Binder substitutions at the surface of an OmpA-like domain

The surface covered by the binder consisted of one side of a helix and a long neighboring loop, which offered hydrophobic side chains and exposed backbone. It belonged to an OmpA-like domain-containing protein from Polyangiaceae, and the binder was a helical miniprotein of 85 residues. None of these designs was made or tested, so all structures and binding effects are predictions.

Target sequence: MRVNRAIWLVVMGGLAAGCGSAKVETTAAMTAQPPPPPPPPPQPAAPADAVIEGDRIKIARPIFYDLDKDEIRPESFPVLDAVANILRTHPEIIALTVEGHTDNQGSVEHNIKLSERRANAVVRYLVQRGVTTPMTAPGYGAAAPVCFTNDEGCRAMNRRVEFRIKTAK

Starting binder: SPEEMLEQMKEWVEFLEEALEEGFFEDEQLKNVLETVKKLKEIFLAIYDTESEETLKASYEKIINEFEKLAEKIEKAIEEREAAQ

Each step modified the incumbent, meaning the best design so far.

Step 1 looked at M9K+A19M, and the predicted call was much weaker binding. In the binder's first helix, Met9 had rested on target Phe148, and Ala19 had grazed target Val108. The variant could not be placed reliably. A charge beside the ring or crowding at position 19 may have been responsible.

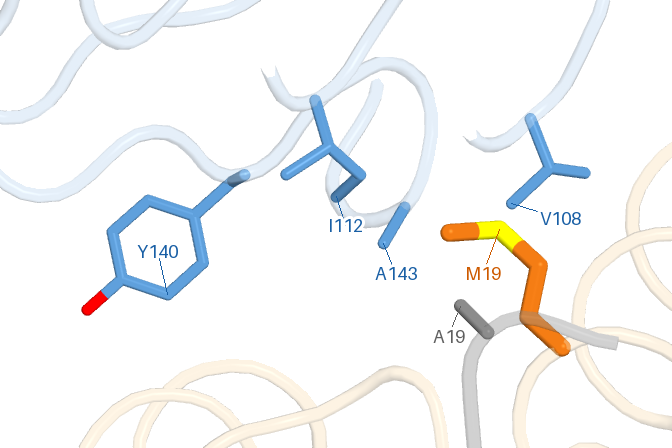
A19M near target Val108, Ile112, Tyr140 and Ala143, with the old side chain gray, the new one orange and target residues blue. Each close-up shows one of several predicted models, with close polar atoms joined by dashes; only those that persist from model to model count as bonds in the text.

In step 2, the A19L+T36V variant was predicted to bind far less strongly than the incumbent. Binder Thr36, in the second helix, had lightly touched target Ala143 and Ala144. Valine removed its hydroxyl while leucine enlarged position 19, but no dependable structure emerged to show which mattered.

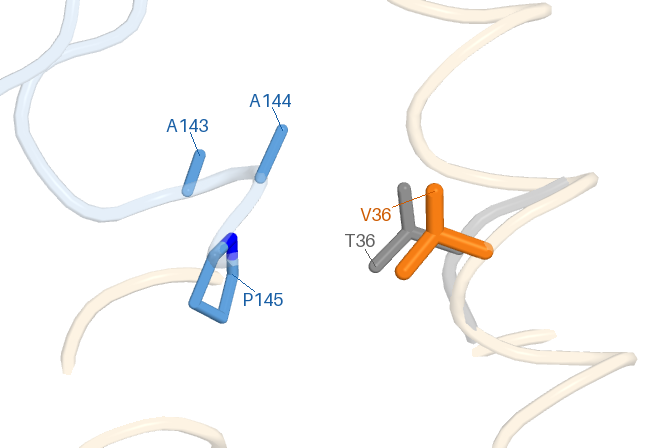
T36V laid onto the earlier pose, beside target Ala143, Ala144 and Pro145.

Incorporating Q29M+N32E in step 3 was expected to reduce affinity. Binder Gln29, in the second helix, had lain against target Pro138 and Tyr140 and hydrogen-bonded to the Gly139 backbone; methionine kept only Tyr140. Binder Glu32 preserved asparagine's hydrogen bond to target Tyr140 and formed a salt bridge with Arg164, but approached the like-charged Glu99. The binder shifted and shed packing elsewhere, and these costs apparently outweighed the salt bridge.

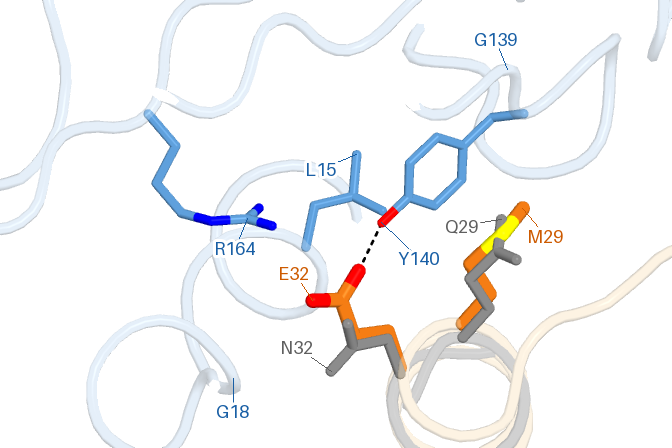
Q29M+N32E with the old binder laid onto the new pose, near target Gly139, Tyr140 and Arg164.

The model output for F24D+Q29E, step 4, was severely impaired binding. Phe24, in a binder loop, had covered Val108, Glu109 and Ile112 on the target helix. The variant's position was uncertain, but aspartate would plausibly suit neither that hydrophobic patch nor its glutamate. Charging position 29 may have added to the damage.

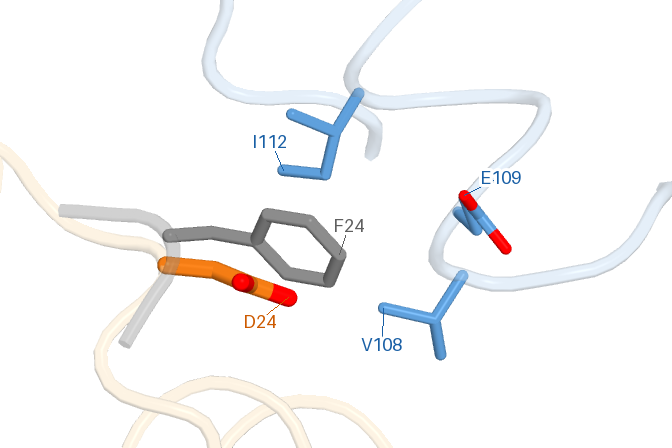
F24D laid onto the earlier pose, with target Val108, Glu109 and Ile112.

What E18G+F24Y did in step 5 was lower the predicted affinity. Binder Tyr24 kept phenylalanine's partners, whereas Gly18 scarcely reached target Val108, on which Glu18 had leaned. Glycine may have cost both packing and helix stability, though the tyrosine hydroxyl could also have contributed.

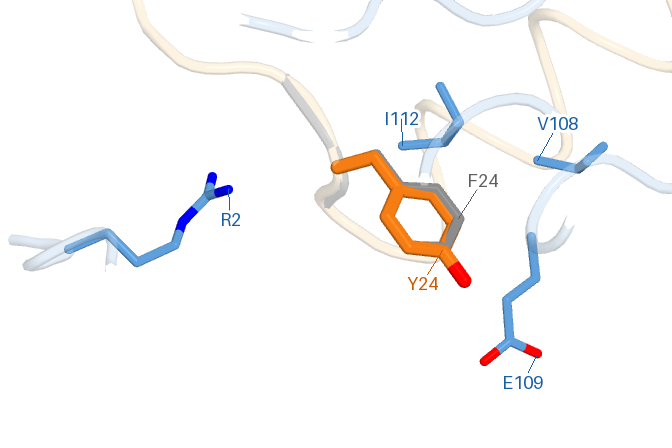
F24Y with target Arg2, Val108, Glu109 and Ile112.

Had step 6's Q8M+F15L been adopted, the target would have been held far more weakly, by prediction. Binder Met8 added target Phe148 and Thr149 to glutamine's contact with Asn150. Binder Phe15, however, had bridged the target's helix and loop, and leucine retained Val108, Ala142 and Ala143 while losing Asn111, Ile112 and Gly141. The smaller side chain probably underfilled this site.

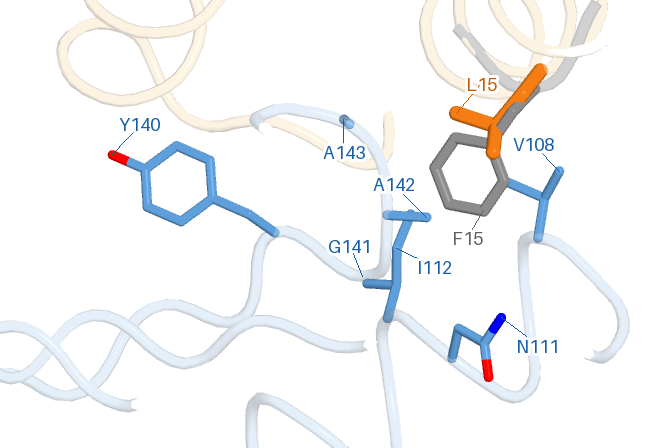
F15L among target Val108, Asn111, Ile112 and Tyr140 through Ala143.

Step 7 examined M9L+E22K, and the prediction was enhanced binding. Binder Leu9 lay on target Phe148 as methionine had, and binder Trp12 now reached that ring too. Position 22 made no lasting target contact before or after. The less flexible leucine may have organized the packing, or lysine may have helped the binder's own helix. Both substitutions were carried forward.

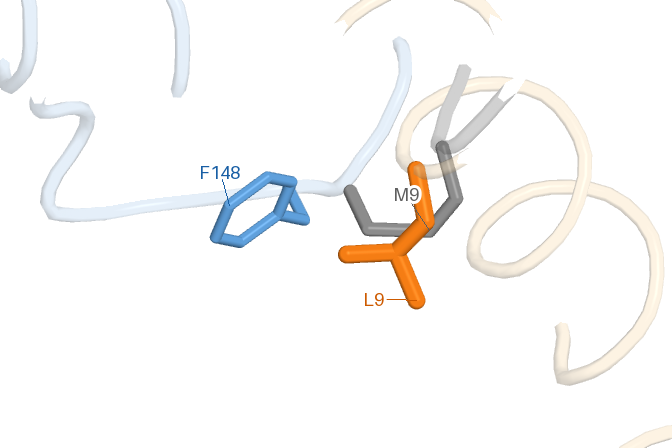
M9L beside target Phe148.

The L16E+F24I variant of step 8 bound far less strongly than the incumbent in the model. Binder Leu16 had sat against target Ala143, and Phe24 against the target helix. No trustworthy arrangement was found. Burying a carboxylate at position 16 was a likely cost, inseparable here from reshaping position 24.

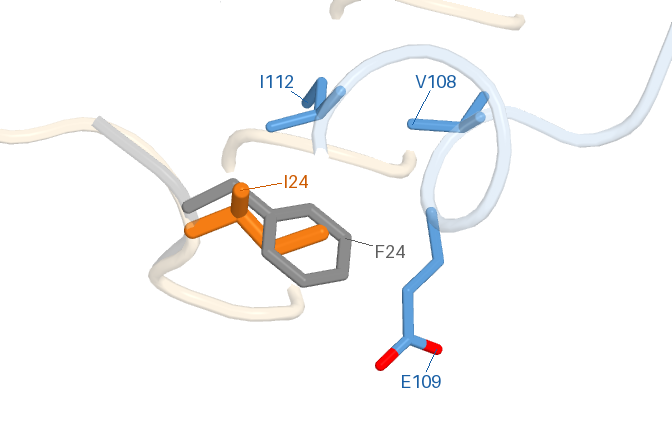
F24I with target Val108, Glu109 and Ile112.

Introducing E4H+E18P in step 9 reduced the computed affinity. Binder His4 lost glutamate's contact with target Asn150, and Pro18 only brushed target Val108. The binder moved, bringing its Phe25 onto target Tyr140 and its Thr36 onto target Ala144. Proline, lacking a backbone amide hydrogen, may also have distorted the first helix.

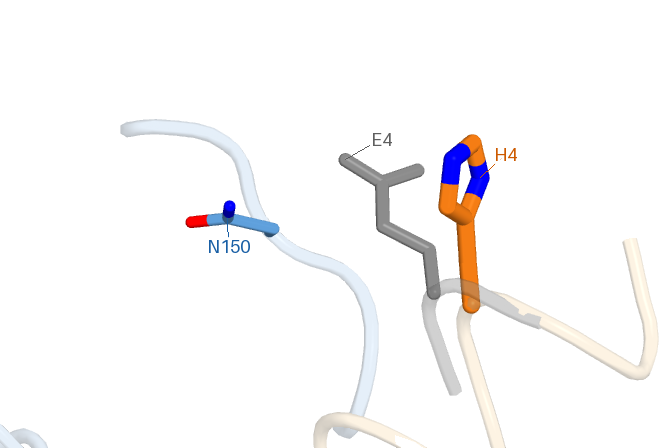
E4H beside target Asn150.

For W12L+F24L, step 10, the model returned improved binding. Binder Leu12 kept target Ala143 and Pro145 but gave up tryptophan's hydrogen bond to the Ala143 backbone and its contact with Phe148. Binder Leu24 kept target Glu109 and Ile112 but left Val108. Elsewhere, binder Phe25 traded target Ala143 for Tyr140 and binder Thr36 gained target Ala144, while binder Gln8 and Phe15 lost target Asn150 and Asn111, respectively. These contacts did not clearly explain the gain. Both leucines entered the incumbent.

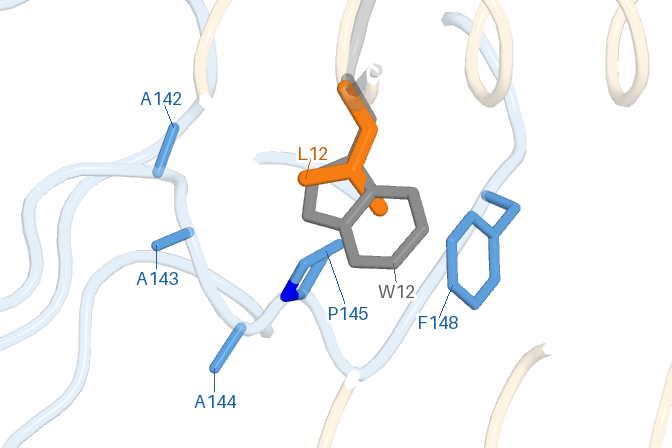
W12L with target Ala142 through Pro145 and Phe148.

The effect of F15V+A19Y in step 11 was a steep fall in predicted affinity. The binder found no convincing placement. Valine was presumably too short to span the target's helix and loop as binder Phe15 had, and tyrosine may have been too large where binder Ala19 had skimmed target Val108 and Ile112.

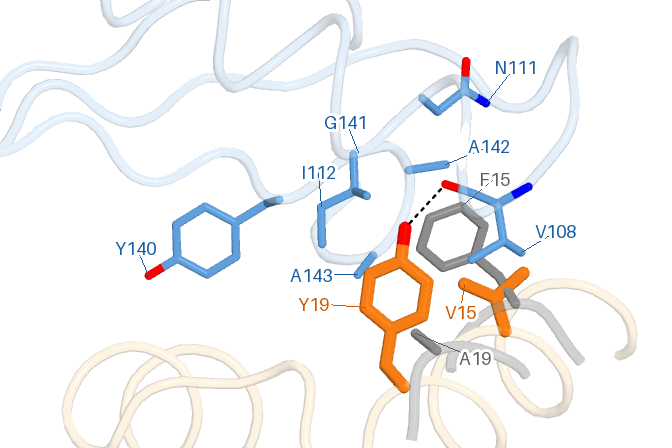
F15V+A19Y among target Val108, Asn111, Ile112 and Tyr140 through Ala143.

With F15W+F25V in step 12, the target was expected to be held much more weakly. The bound geometry was unresolved. Tryptophan might have overfilled the site of binder Phe15, while valine removed the binder loop's Phe25 ring, which had touched target Ile112 and Tyr140.

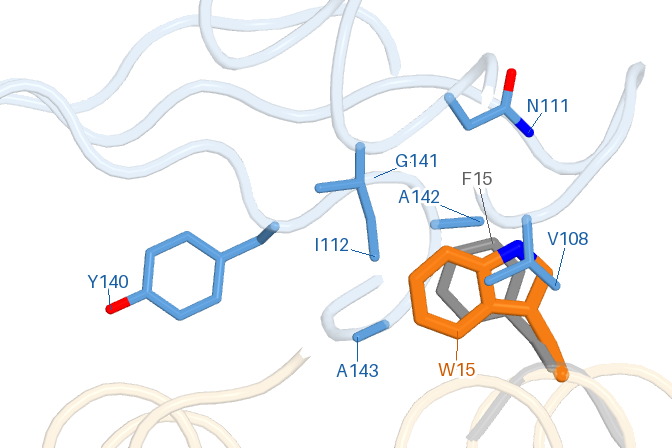
F15W among target Val108, Asn111, Ile112 and Tyr140 through Ala143.

Step 13 tried Q8E+Q29E, and the predicted call was greatly reduced binding. Binder Gln8 had hydrogen-bonded to target Asn104 and touched Phe148, while binder Gln29 had bonded to the target's Gly139 backbone. No reliable complex emerged. A charged glutamate side chain cannot donate hydrogen bonds as glutamine can, which may have mattered at either site.

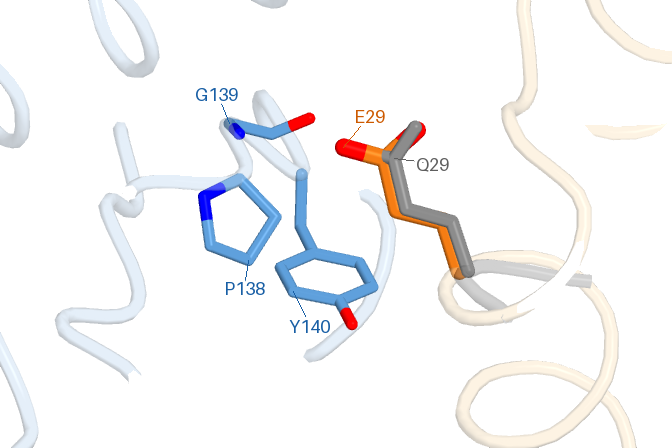
Q29E laid onto the earlier pose, with target Pro138, Gly139 and Tyr140.

In step 14, the E18K+Q29G variant was computed to bind far less strongly than the incumbent. Its docking was uncertain. Glycine deleted the binder side chain that had engaged target Pro138 through Tyr140, a plausible cause, although lysine also reversed a charge beside target Val108.

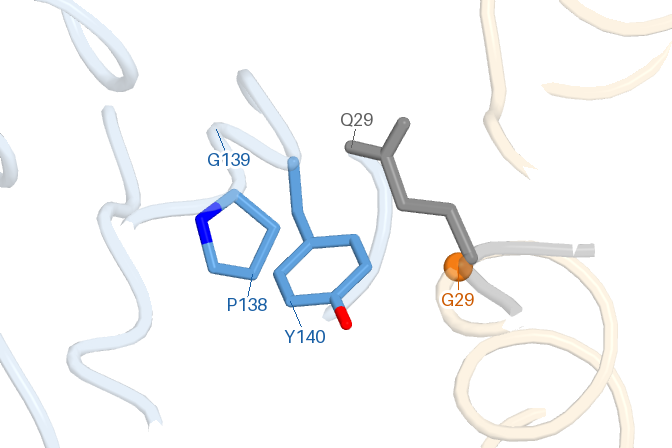
Q29G with target Pro138, Gly139 and Tyr140.

Incorporating A19R+E35A in step 15 was predicted to cut affinity sharply. The model could not settle on a binding mode. Binder Glu35 had lacked a stable target partner, so suspicion fell on the long, charged arginine near target Val108 and Ile112. Every enlargement of binder Ala19 had fared badly, though always alongside another substitution.

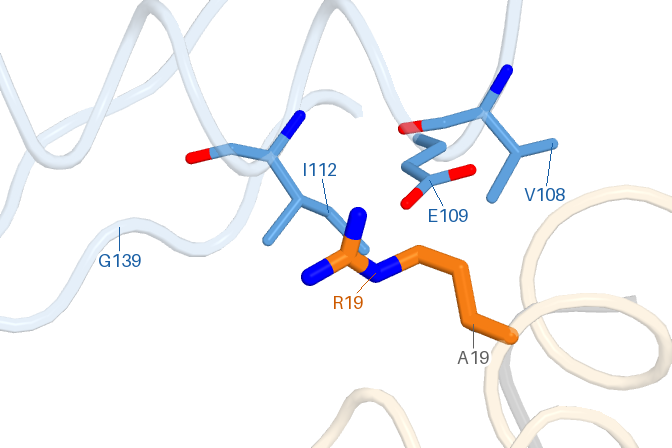
A19R laid onto the earlier pose, with target Val108, Glu109, Ile112 and Gly139.

The model output for E4H+N32F, step 16, was essentially unaltered binding. Binder Phe32 lost asparagine's hydrogen bond to target Tyr140 but spread across Glu99, His101, Tyr140 and Ala144. Binder His4 gave up glutamate's packing on target Thr149 and Asn150 and its bond to the Asn150 backbone, while removing a like charge near Asp151. Gains and losses may have cancelled, and the incumbent stayed.

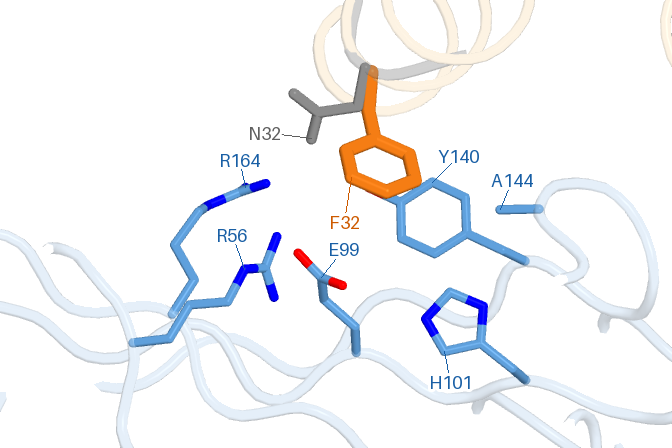
N32F with target Arg56, Glu99, His101, Tyr140, Ala144 and Arg164.

In step 17, E4Q+E11R left predicted affinity about the same. Binder Gln4 only grazed target Phe148 through Asn150, perhaps trading firmer contact for less repulsion. Binder Glu11 had hydrogen-bonded to target Asn104, and arginine bonded to that residue's backbone. Neither substitution was kept.

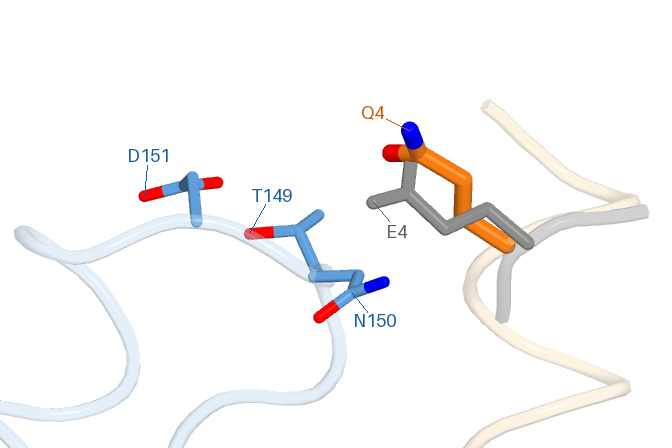
E4Q with target Thr149, Asn150 and Asp151.

With L12W+L40Y in step 18, the target was predicted to be held more tightly. Binder Trp12 recovered target Phe148 and the hydrogen bond to the Ala143 backbone. In the binder's second helix, Tyr40 kept leucine's contact with target Phe148 and added a hydrogen bond to the Pro145 backbone. Binder Gln8 regained target Asn150, and binder Phe25 returned from target Tyr140 to Ala143. Aromatic rings bearing donors seemed to suit this loop, though neither substitution was tried alone. Both were kept.

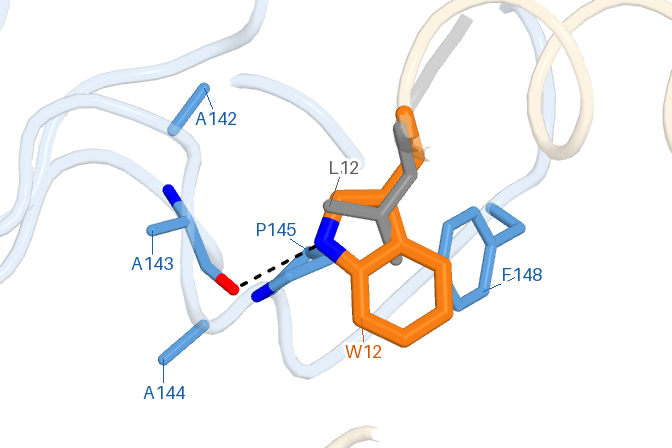
L12W with target Ala142 through Pro145 and Phe148.

That design was the best overall, with predicted binding far better than the start. Because Trp12 had been restored, its net change was M9L+E22K+F24L+L40Y.

Final binder: SPEEMLEQLKEWVEFLEEALEKGLFEDEQLKNVLETVKKYKEIFLAIYDTESEETLKASYEKIINEFEKLAEKIEKAIEEREAAQ

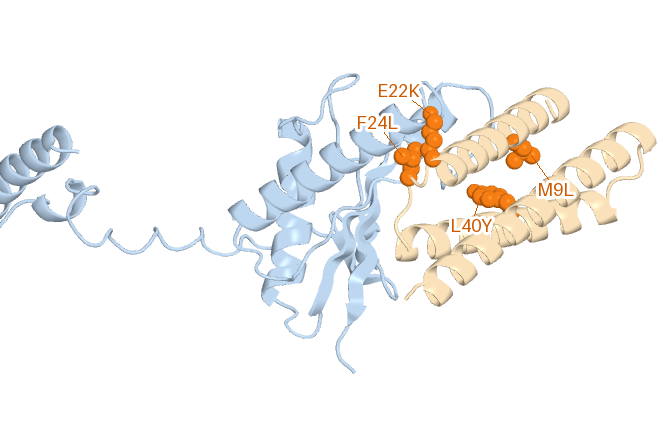
The final complex, with the target pale blue, the binder pale orange and side chains that differ from the start as orange spheres.

The predictions favored a hydrophobic binder face with hydrogen bonds to the target loop's backbone. On the binder, that meant phenylalanine at 15 between the target's helix and loop, nonpolar Leu16, Leu24 and Phe25 around target Ile112 and Ala143, and Leu9, Trp12 and Tyr40 around target Phe148. Binder Trp12, Gln29 and Tyr40 supplied backbone bonds, although leucine was also accommodated at 12. Binder positions 4, 11 and 32 appeared more permissive.

Since substitutions came in pairs, the warnings remain inferences. The predictions disfavored enlarging binder Ala19, resizing Phe15, replacing Gln29, putting charge at 9, 16 or 24, and placing glycine or proline at helical position 18.